# Redesigning a minibinder for a Deinococcus 2'-5' RNA ligase

## The starting design

The starting design was a 64-residue minibinder with one strand and two helices, modelled against the 2'-5' RNA ligase of Deinococcus. All structures and binding effects here were computed rather than measured, and may be mistaken.

Target sequence: MPHINLRSPFFWQGSEEELKEKFHDLSRNLSPLTLSSCGWKRFPNVLYVSLESTPSFREAHQMCRTLGGEPFKPVDGADYLPHITVGLGIVPWEEESVWQLAQQTYIPHLTWSCSELILTKDVCGEFTIVDSAPLHAGVLVDH

Starting binder: MAEERERFYFVAPLLPQSREEREAYLKKYYRYGRPLTLEEALDNIRDFARTMDRLAEILEREGR

Predicted complex (target, then binder):
């Protein structure tokens, strides 16, 4: 599933139950994210689609960081770039062929709202969903 | 801790999907520990383009 990471992957030193509680607190305190696709980009071995760094995304990123977790990756912070990874581990001699097809492949430039957050874990390359929660549905919390 | 090597992610999904659909996709498209073949990378590009077209259709139905 194509997805947008809100922060670097992290290890959690507490219980999974504690992490789930913090995840739900996070979801109740965030507004829906405004996401906007920009275009194809690449790094060595990597093909991705960049997204605009919107104010709602920057807020979400910062809040995700303050929950803690270890190790803290050096790419988090004011310069974190929202993106969707399309190819990872592209060998150097294939990079140009992959890039040429990407450049010839139209993807629409869209702006949309994401109102769901997912907590996922990865154990040796196997991803599972730990929990999910609506964004800003907690703002409708009955007073 | 070392034996589990669990990494956690906070993720915004691109499309609404069931849990089973998301897990099937992750198994299909994300292969750790080896380089992508050229055909796998080209298939990823084509699949992503279809996913973005699907998102555009959803947004059109919602009046965006």
């Amino acid at each position: 599933m194509p997805h947008i990471n809100l922060r670097s992957p992290f290890f959690w030193q507490g219980s999974e139950e504690e992490l789930k509680e913090k995840f739900h607190d996070l979801s109740r305190n965030l507004s829906p994210l405004t996401l906007s696709s920009c275009g194809w980009k690449r790094f060595p071995n990597v093909l991705y689609v960049s997204l605009e760094s919107t104010p709602s995304f920057r807020e979400a990123h910062q809040m995700c960081r303050t929950l803690g977790g270890e190790p803290f990756k050096p790419v988090d912070g004011a310069d974190y770039l929202p993106h969707i990874t399309v190819g990872l581990g592209i060998v150097p001699w294939e990079e140009e062929s992959v890039w040429q097809l990407a450049q010839q492949t139209y993807i629409p430039h869209l702006t949309w709202s994401c109102s769901e957050l997912i907590l996922t874990k990865d154990v040796c390359g196997e991803f599972t969903i730990v929990d999910s929660a609506p964004l800003h549905a907690g703002v409708l919390v009955d007073h | 801790m070392a034996e589990e090597r669990e990494r956690f992610y906070f993720v915004a999904p691109l499309l609404p999907q069931s849990r089973e659909e998301r897990e099937a996709y992750l198994k299909k498209y994300y292969r750790y520990g080896r380089p992508l073949t050229l055909e796998e990378a080209l298939d990823n590009i084509r699949d992503f383009a279809r996913t973005m077209d699907r998102l555009a259709e959803i947004l059109e139905r919602e009046g965006r």

The binder's strand ran between two target segments, forming backbone hydrogen bonds with Ile4, Leu6 and Phe10 on one side and Ile118, Thr120 and Asp122 on the other. Its first helix lay against the target's N-terminus and Ile129. Its second helix covered a hydrophobic surface that included target Trp40, Val98, Ile107 and Trp112. Each round tested substitutions in the incumbent, the best design up to that point.

## Round 1: E23P and Y25W

In the first helix, binder Glu23 grazed target Ile129, and Tyr25 rested on target Met1 and Pro2. With E23P and Y25W, the design ranked level with the incumbent and was set aside. Proline still grazed Ile129, while tryptophan met target Met1 and His3, apparently an even trade.

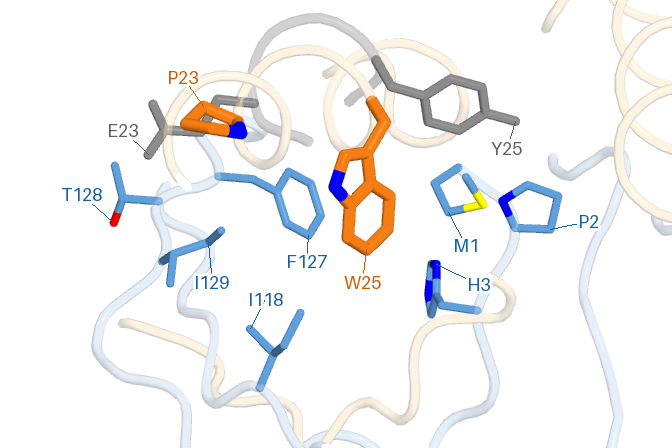
E23P and Y25W near target Met1, Pro2, His3 and Ile129, with old side chains gray, new ones orange and target residues blue. Only one of the repeated predictions is pictured each time, with dashes for its possible hydrogen bonds; some don't hold up in repeat predictions, and the text doesn't count them.

## Round 2: R34G and L36M

Both substitutions fell in the loop between the helices. Binder Arg34 had no lasting target contact, while Leu36 touched target Gly87 and Leu88 and bonded to the backbone of Gly89. Predicted affinity rose, and this design became the incumbent.

Met36 exchanged the Leu88 contact for target Ile90 and added a backbone hydrogen bond to target Val91. Gly34 made no steady contact, but its flexibility may have helped the loop settle. Neither substitution was tested alone.

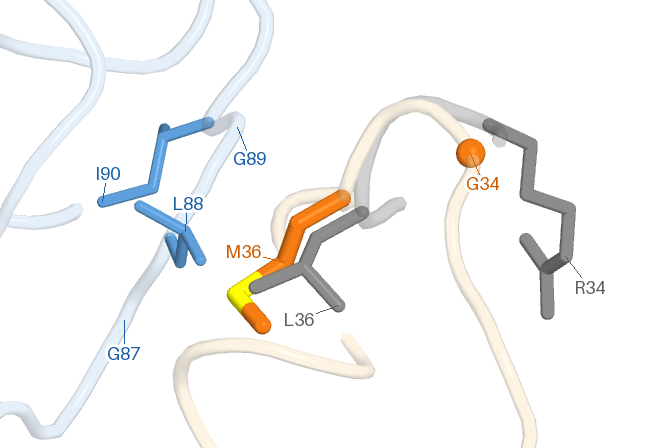
R34G and L36M beside target Gly87, Leu88, Gly89 and Ile90.

## Round 3: Y25R and L55D

Binder Tyr25 touched target Met1, and Leu55, in the second helix, lay against target Leu110 and Trp112. The Y25R and L55D variant scored about the same as the incumbent. Arg25 gained a backbone hydrogen bond to Met1, whereas Asp55 only brushed Leu110. A gain may have offset a loss, or both changes may have mattered little.

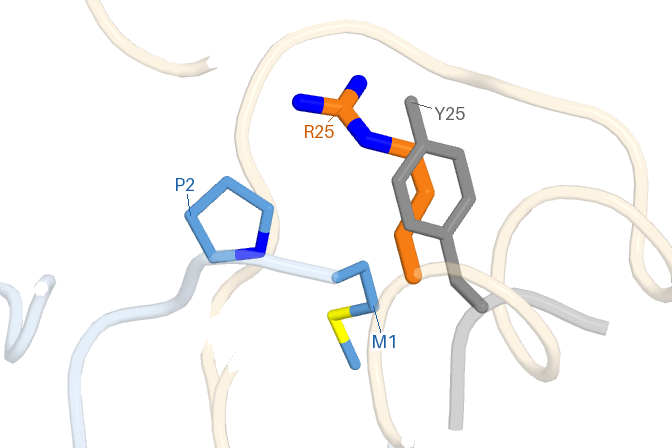
Y25R beside target Met1 and Pro2.

## Round 4: E6S and F48P

Binder Glu6 formed a salt bridge with target Lys121, though it also lay near the like charge of target Glu16. Phe48, in the second helix, nestled among target Pro2, Trp40, Val49, Ile84, Val86 and Ile107. Together, E6S and F48P were predicted to bind far worse.

Ser6 lost the salt bridge, and Pro48 retained only Pro2 and Val86. Proline lacks the backbone NH that a helix needs and could not fill the ring's space, making F48P the likelier cause, although it was not isolated.

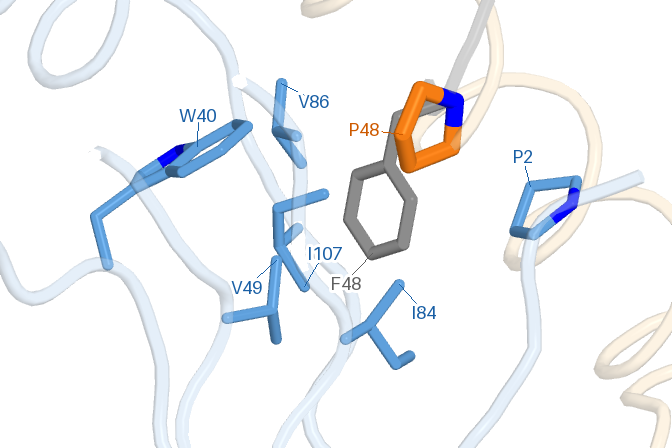
F48P among target Pro2, Trp40, Val49, Ile84, Val86 and Ile107.

## Round 5: T51A

T51A shortened a second-helix side chain that leaned on target Pro2. Predicted affinity was essentially unchanged. Alanine scarcely reached Pro2, suggesting that this contact contributed little.

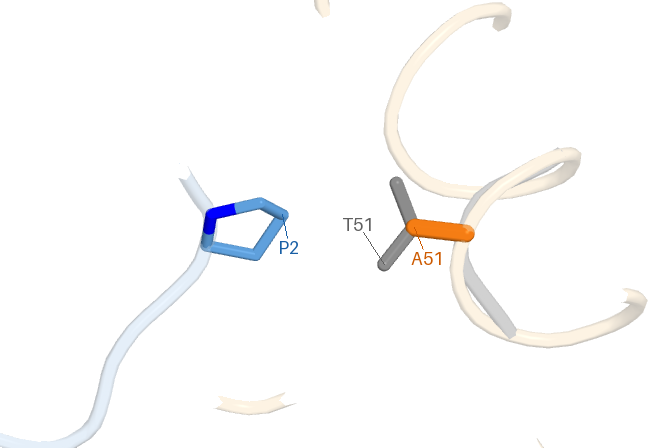
T51A next to target Pro2.

## Round 6: L14P

Just beyond the strand, binder Leu14 contacted target Pro2, His3, Ile4 and Ile84. L14P ranked worse. Proline kept Pro2 and reached target Trp112 but lost the others. Similar losses occurred in neutral rounds, so proline's restricted backbone may be the better explanation.

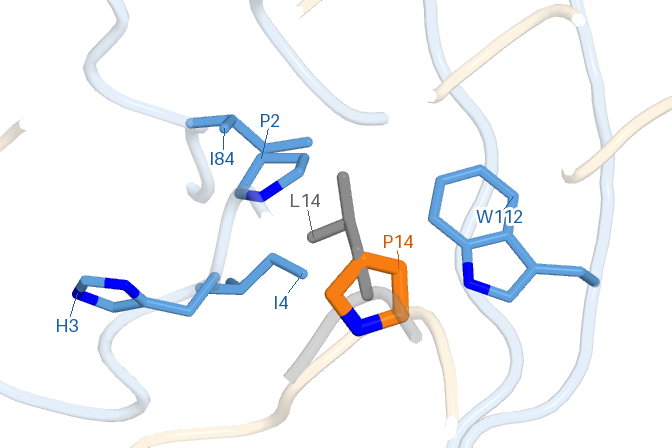
L14P among target Pro2, His3, Ile4, Ile84 and Trp112.

## Round 7: A12V and R22H

Binder Ala12 sat against target Ile4. Arg22, in the first helix, touched target Met1, Ile118 and Ile129 and formed a salt bridge with Glu116. A12V with R22H left the ranking about where it was. Valine reached further, to target Leu6, Leu33, Cys114 and Leu117, while histidine lost Met1 and the salt bridge. The effects may have cancelled.

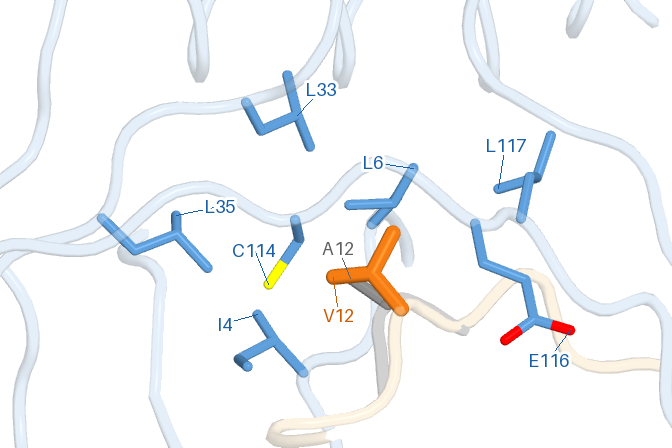
A12V near target Ile4, Leu6, Leu33, Cys114 and Leu117.

## Round 8: V11M and Y25W

Binder Val11 lay between target His3 and Ile118, and Tyr25 touched target Met1. V11M with Y25W scored neither clearly above nor below the incumbent. Methionine traded side-chain contact with Ile118 for target Thr120 and Phe127, and tryptophan added target Pro2. The backbone bond to Ile118 survived and perhaps mattered more than the extra bulk.

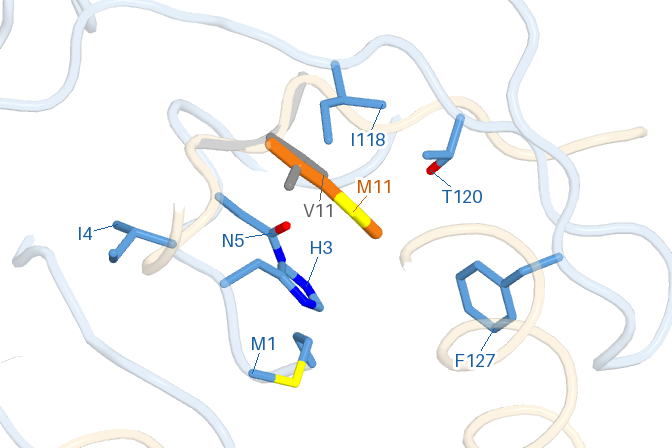
V11M near target His3, Ile118, Thr120 and Phe127.

## Round 9: E6D and L55F

E6D shortened the binder side chain paired with target Lys121, and L55F enlarged the one against target Leu110 and Trp112. Predicted affinity fell. Asp6 lost the salt bridge yet stayed near target Glu16, plausibly a poor electrostatic bargain. Phe55 kept leucine's partners.

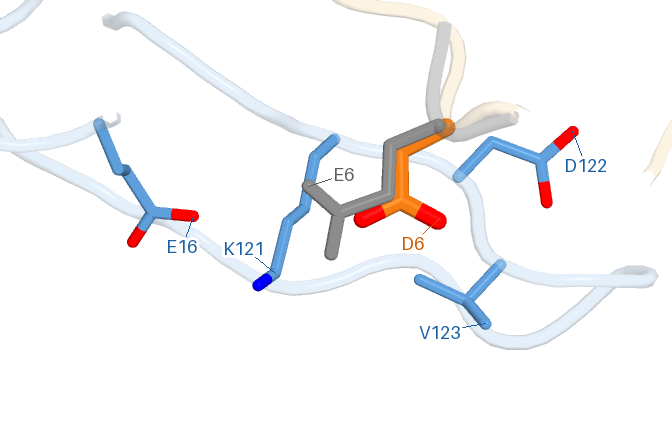
E6D near target Glu16, Lys121, Asp122 and Val123.

## Round 10: L55F

This round changed only binder Leu55, the neighbor of target Leu110 and Trp112. L55F ranked worse, so it could account for the previous result without E6D. The ring touched the same residues, leaving no clear explanation in its contacts. Since aspartate had been tolerated alongside Y25R, excess bulk may have been the difficulty.

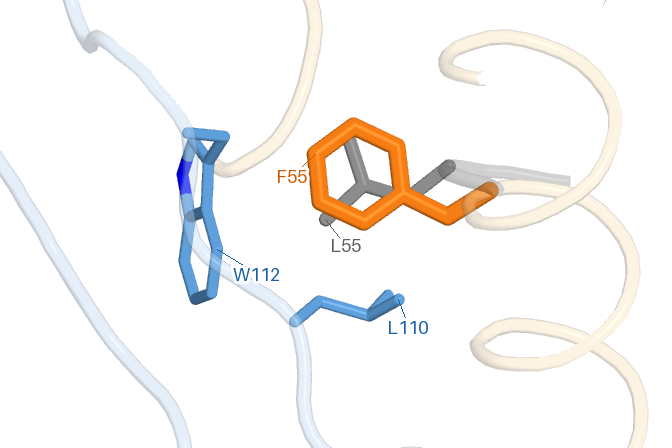
L55F against target Leu110 and Trp112.

## Round 11: F10I and T51A

Binder Phe10 occupied a pocket lined by target Leu6, Phe10, Phe23, Cys64, Leu67 and Leu119, while Thr51 touched target Pro2. F10I with T51A made no appreciable difference to predicted binding. Isoleucine lost Leu67 and Leu119 but found target Leu26, and alanine again drew back from Pro2. The pocket apparently accepted a branched hydrophobic side chain in place of a ring.

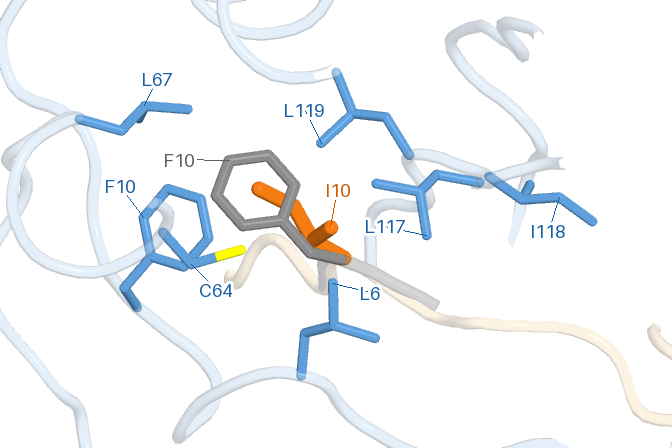
F10I among target Leu6, Phe10, Cys64, Leu67 and Leu119.

## Round 12: F8I

Near the start of the strand, binder Phe8 lay among target Phe10, Trp12, Leu19, Leu119 and Lys121. F8I was predicted to stabilize the complex and became the incumbent.

The binder moved, and its strand slipped by one residue. Ile8 now touched target Pro9, Phe11 and Phe72 and bonded to the backbone of Asp122. Binder Tyr9 inherited the old Phe8 site, adding a hydrogen bond to target Glu16. Binder Phe10 moved to Tyr9's former place, and Val11 entered the pocket by target Phe23. The gain probably came from this new register, or strand alignment, as a whole.

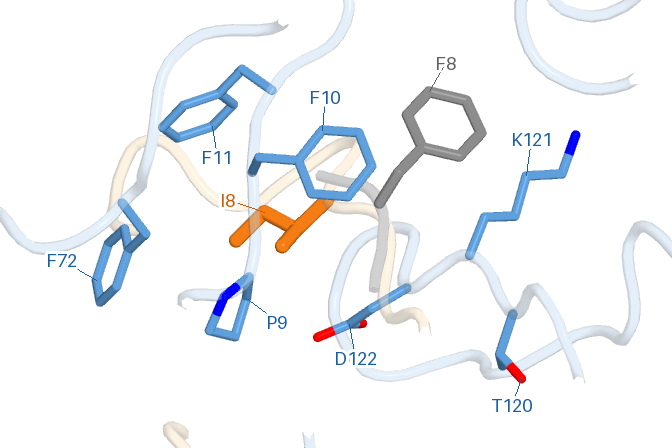
F8I with target Pro9, Phe10, Phe11, Phe72, Lys121 and Asp122.

## Round 13: Y25W

Binder Tyr25 now contacted target Met1, Pro2 and His3. Y25W, made alone, scored below the incumbent. Tryptophan kept those partners, but binder Gln17 lost its hydrogen bond to Met1, and Thr51 and Met52 lost Pro2. The larger ring, tolerated in earlier pairs, may have disturbed the target's N-terminus in this arrangement.

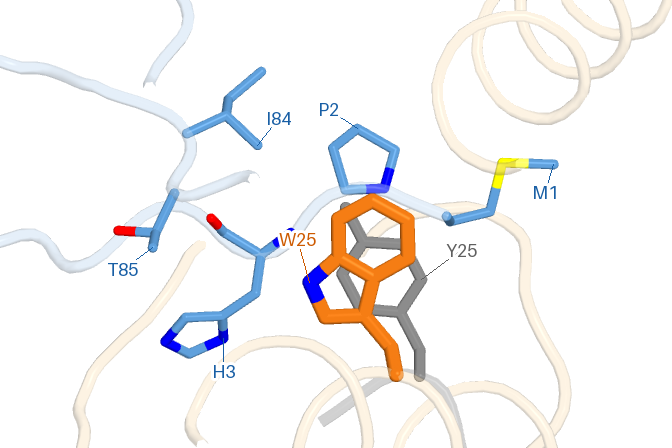
Y25W beside target Met1, Pro2 and His3.

## Round 14: R22K and Y32R

Binder Arg22 touched target Ile118 and Ile129 and hydrogen-bonded to Thr120, while the loop residue Tyr32 rested on target Leu88. With R22K and Y32R, predicted affinity fell sharply. Lysine formed a salt bridge with target Glu116 but lost Thr120 and Ile129, and Arg32 found no steady partner. The binder shifted and Ile8 lost its contacts, suggesting that the pair undid the new register.

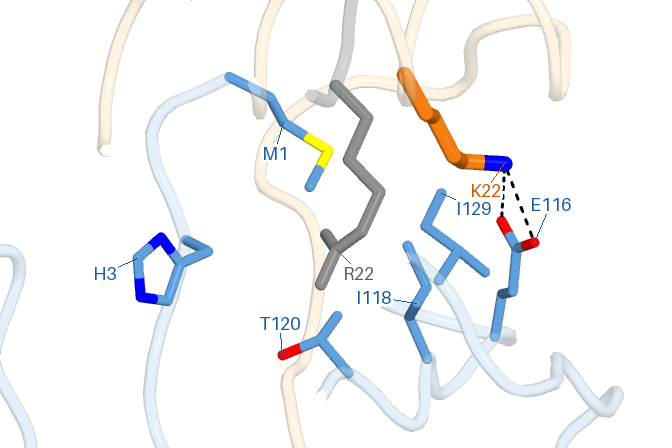
R22K near target Met1, Glu116, Ile118, Thr120 and Ile129.

## Round 15: E6D

Binder Glu6 by now only skimmed target Asp122. E6D ranked on a par with the incumbent. Aspartate brushed target Asp122, Val123 and Cys124, and with no salt bridge left to lose, side-chain length probably mattered little.

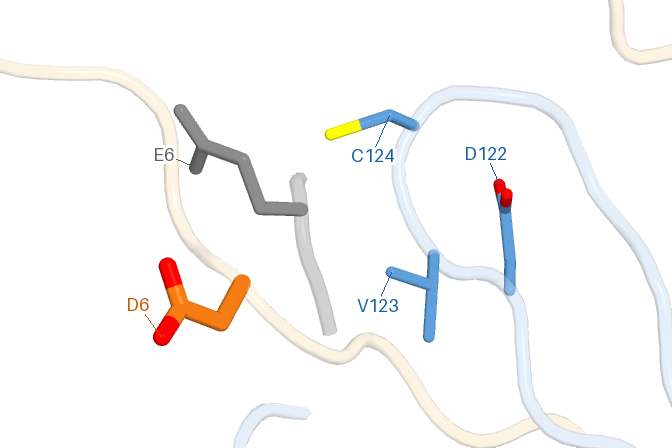
E6D near target Asp122, Val123 and Cys124.

## Round 16: Y9H and F10I

Binder Tyr9 filled the site by target Trp12, Leu19 and Leu119 and bonded to Glu16. Binder Phe10 lay against target His3, Pro9, Asp122 and Phe127. Y9H with F10I was predicted to bind worse.

The strand slid back toward its original register, placing His9 by target Pro9 and Phe127 and Ile10 in the Phe23 pocket. Smaller, more polar histidine may have suited tyrosine's site poorly, or isoleucine may have favored the pocket it occupied in round 11.

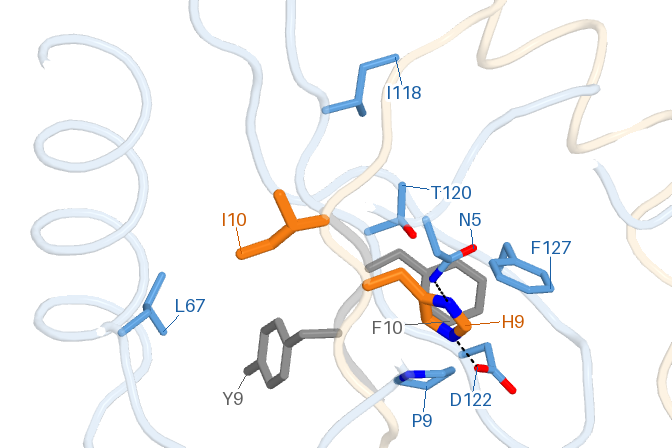
Y9H and F10I with target Asn5, Pro9, Thr120, Asp122 and Phe127.

## Round 17: Y25W and Y32R

Binder Tyr25 touched target Met1, Pro2 and His3, and Tyr32 touched target Leu88. The Y25W and Y32R variant scored far below the incumbent. Trp25 lost His3, Arg32 moved to target Cys124 and Gly125, and Ile8 again lost its contacts as the binder shifted. Because Y25W alone had cost less, Y32R probably added to the damage, perhaps by removing a ring that steadied the loop.

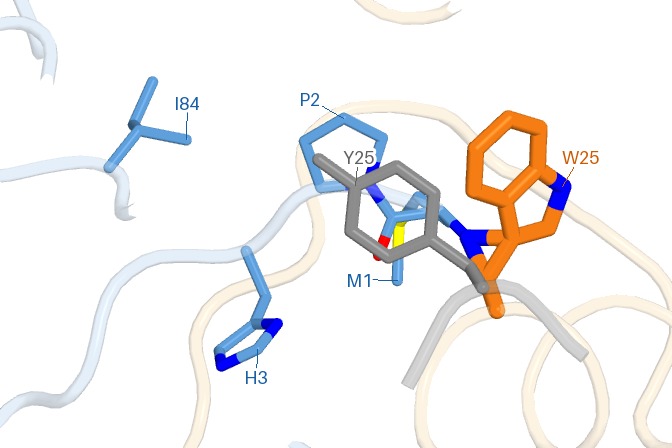
Y25W near target Met1, Pro2, His3 and Ile84.

## What this target wants from a binder

The best design was that of round 12, carrying F8I, R34G and L36M. It ranked far better than the start, and its interface was predicted with confidence.

Final binder: MAEERERIYFVAPLLPQSREEREAYLKKYYRYGGPMTLEEALDNIRDFARTMDRLAEILEREGR

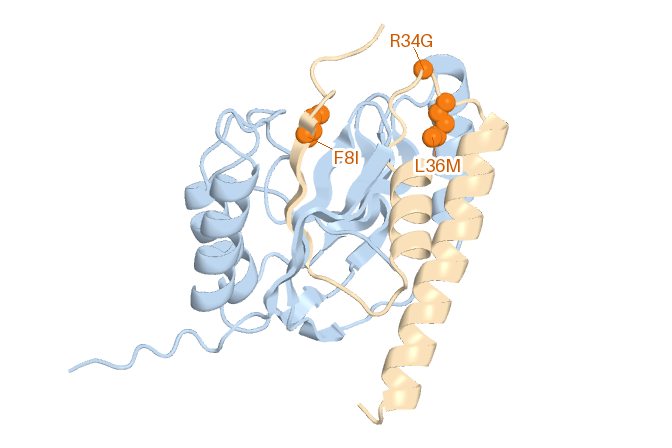
The final complex, with the target pale blue, the binder pale orange and side chains that differ from the start as orange spheres.

The predictions favored a binder strand paired along both edges, with branched Ile8 by target Phe11 and Phe72, aromatic Tyr9 reaching target Trp12 and Glu16, Phe10 against target Phe127, and hydrophobic Val11 facing target Phe23. They also favored binder Gly34 and Met36 as a pair, with the loop bonded to the backbone of target Gly89 and Val91.

In the binder's second helix, Ile45, Phe48, Met52, Leu55 and Leu59 covered the hydrophobic surface, although only positions 48 and 55 among these were varied. Elsewhere, the models supported keeping tyrosine at 25 and 32 and, less certainly, arginine at 22.

The predictions disfavored phenylalanine at binder position 55, tryptophan at 25 in the final arrangement, and proline at 14 before the strand slipped. Proline at 48 and arginine at 32 appeared only in pairs, but each of those pairs ranked far worse. Added contacts alone were a poor guide, and every variant that dislodged the final strand register was predicted to bind worse.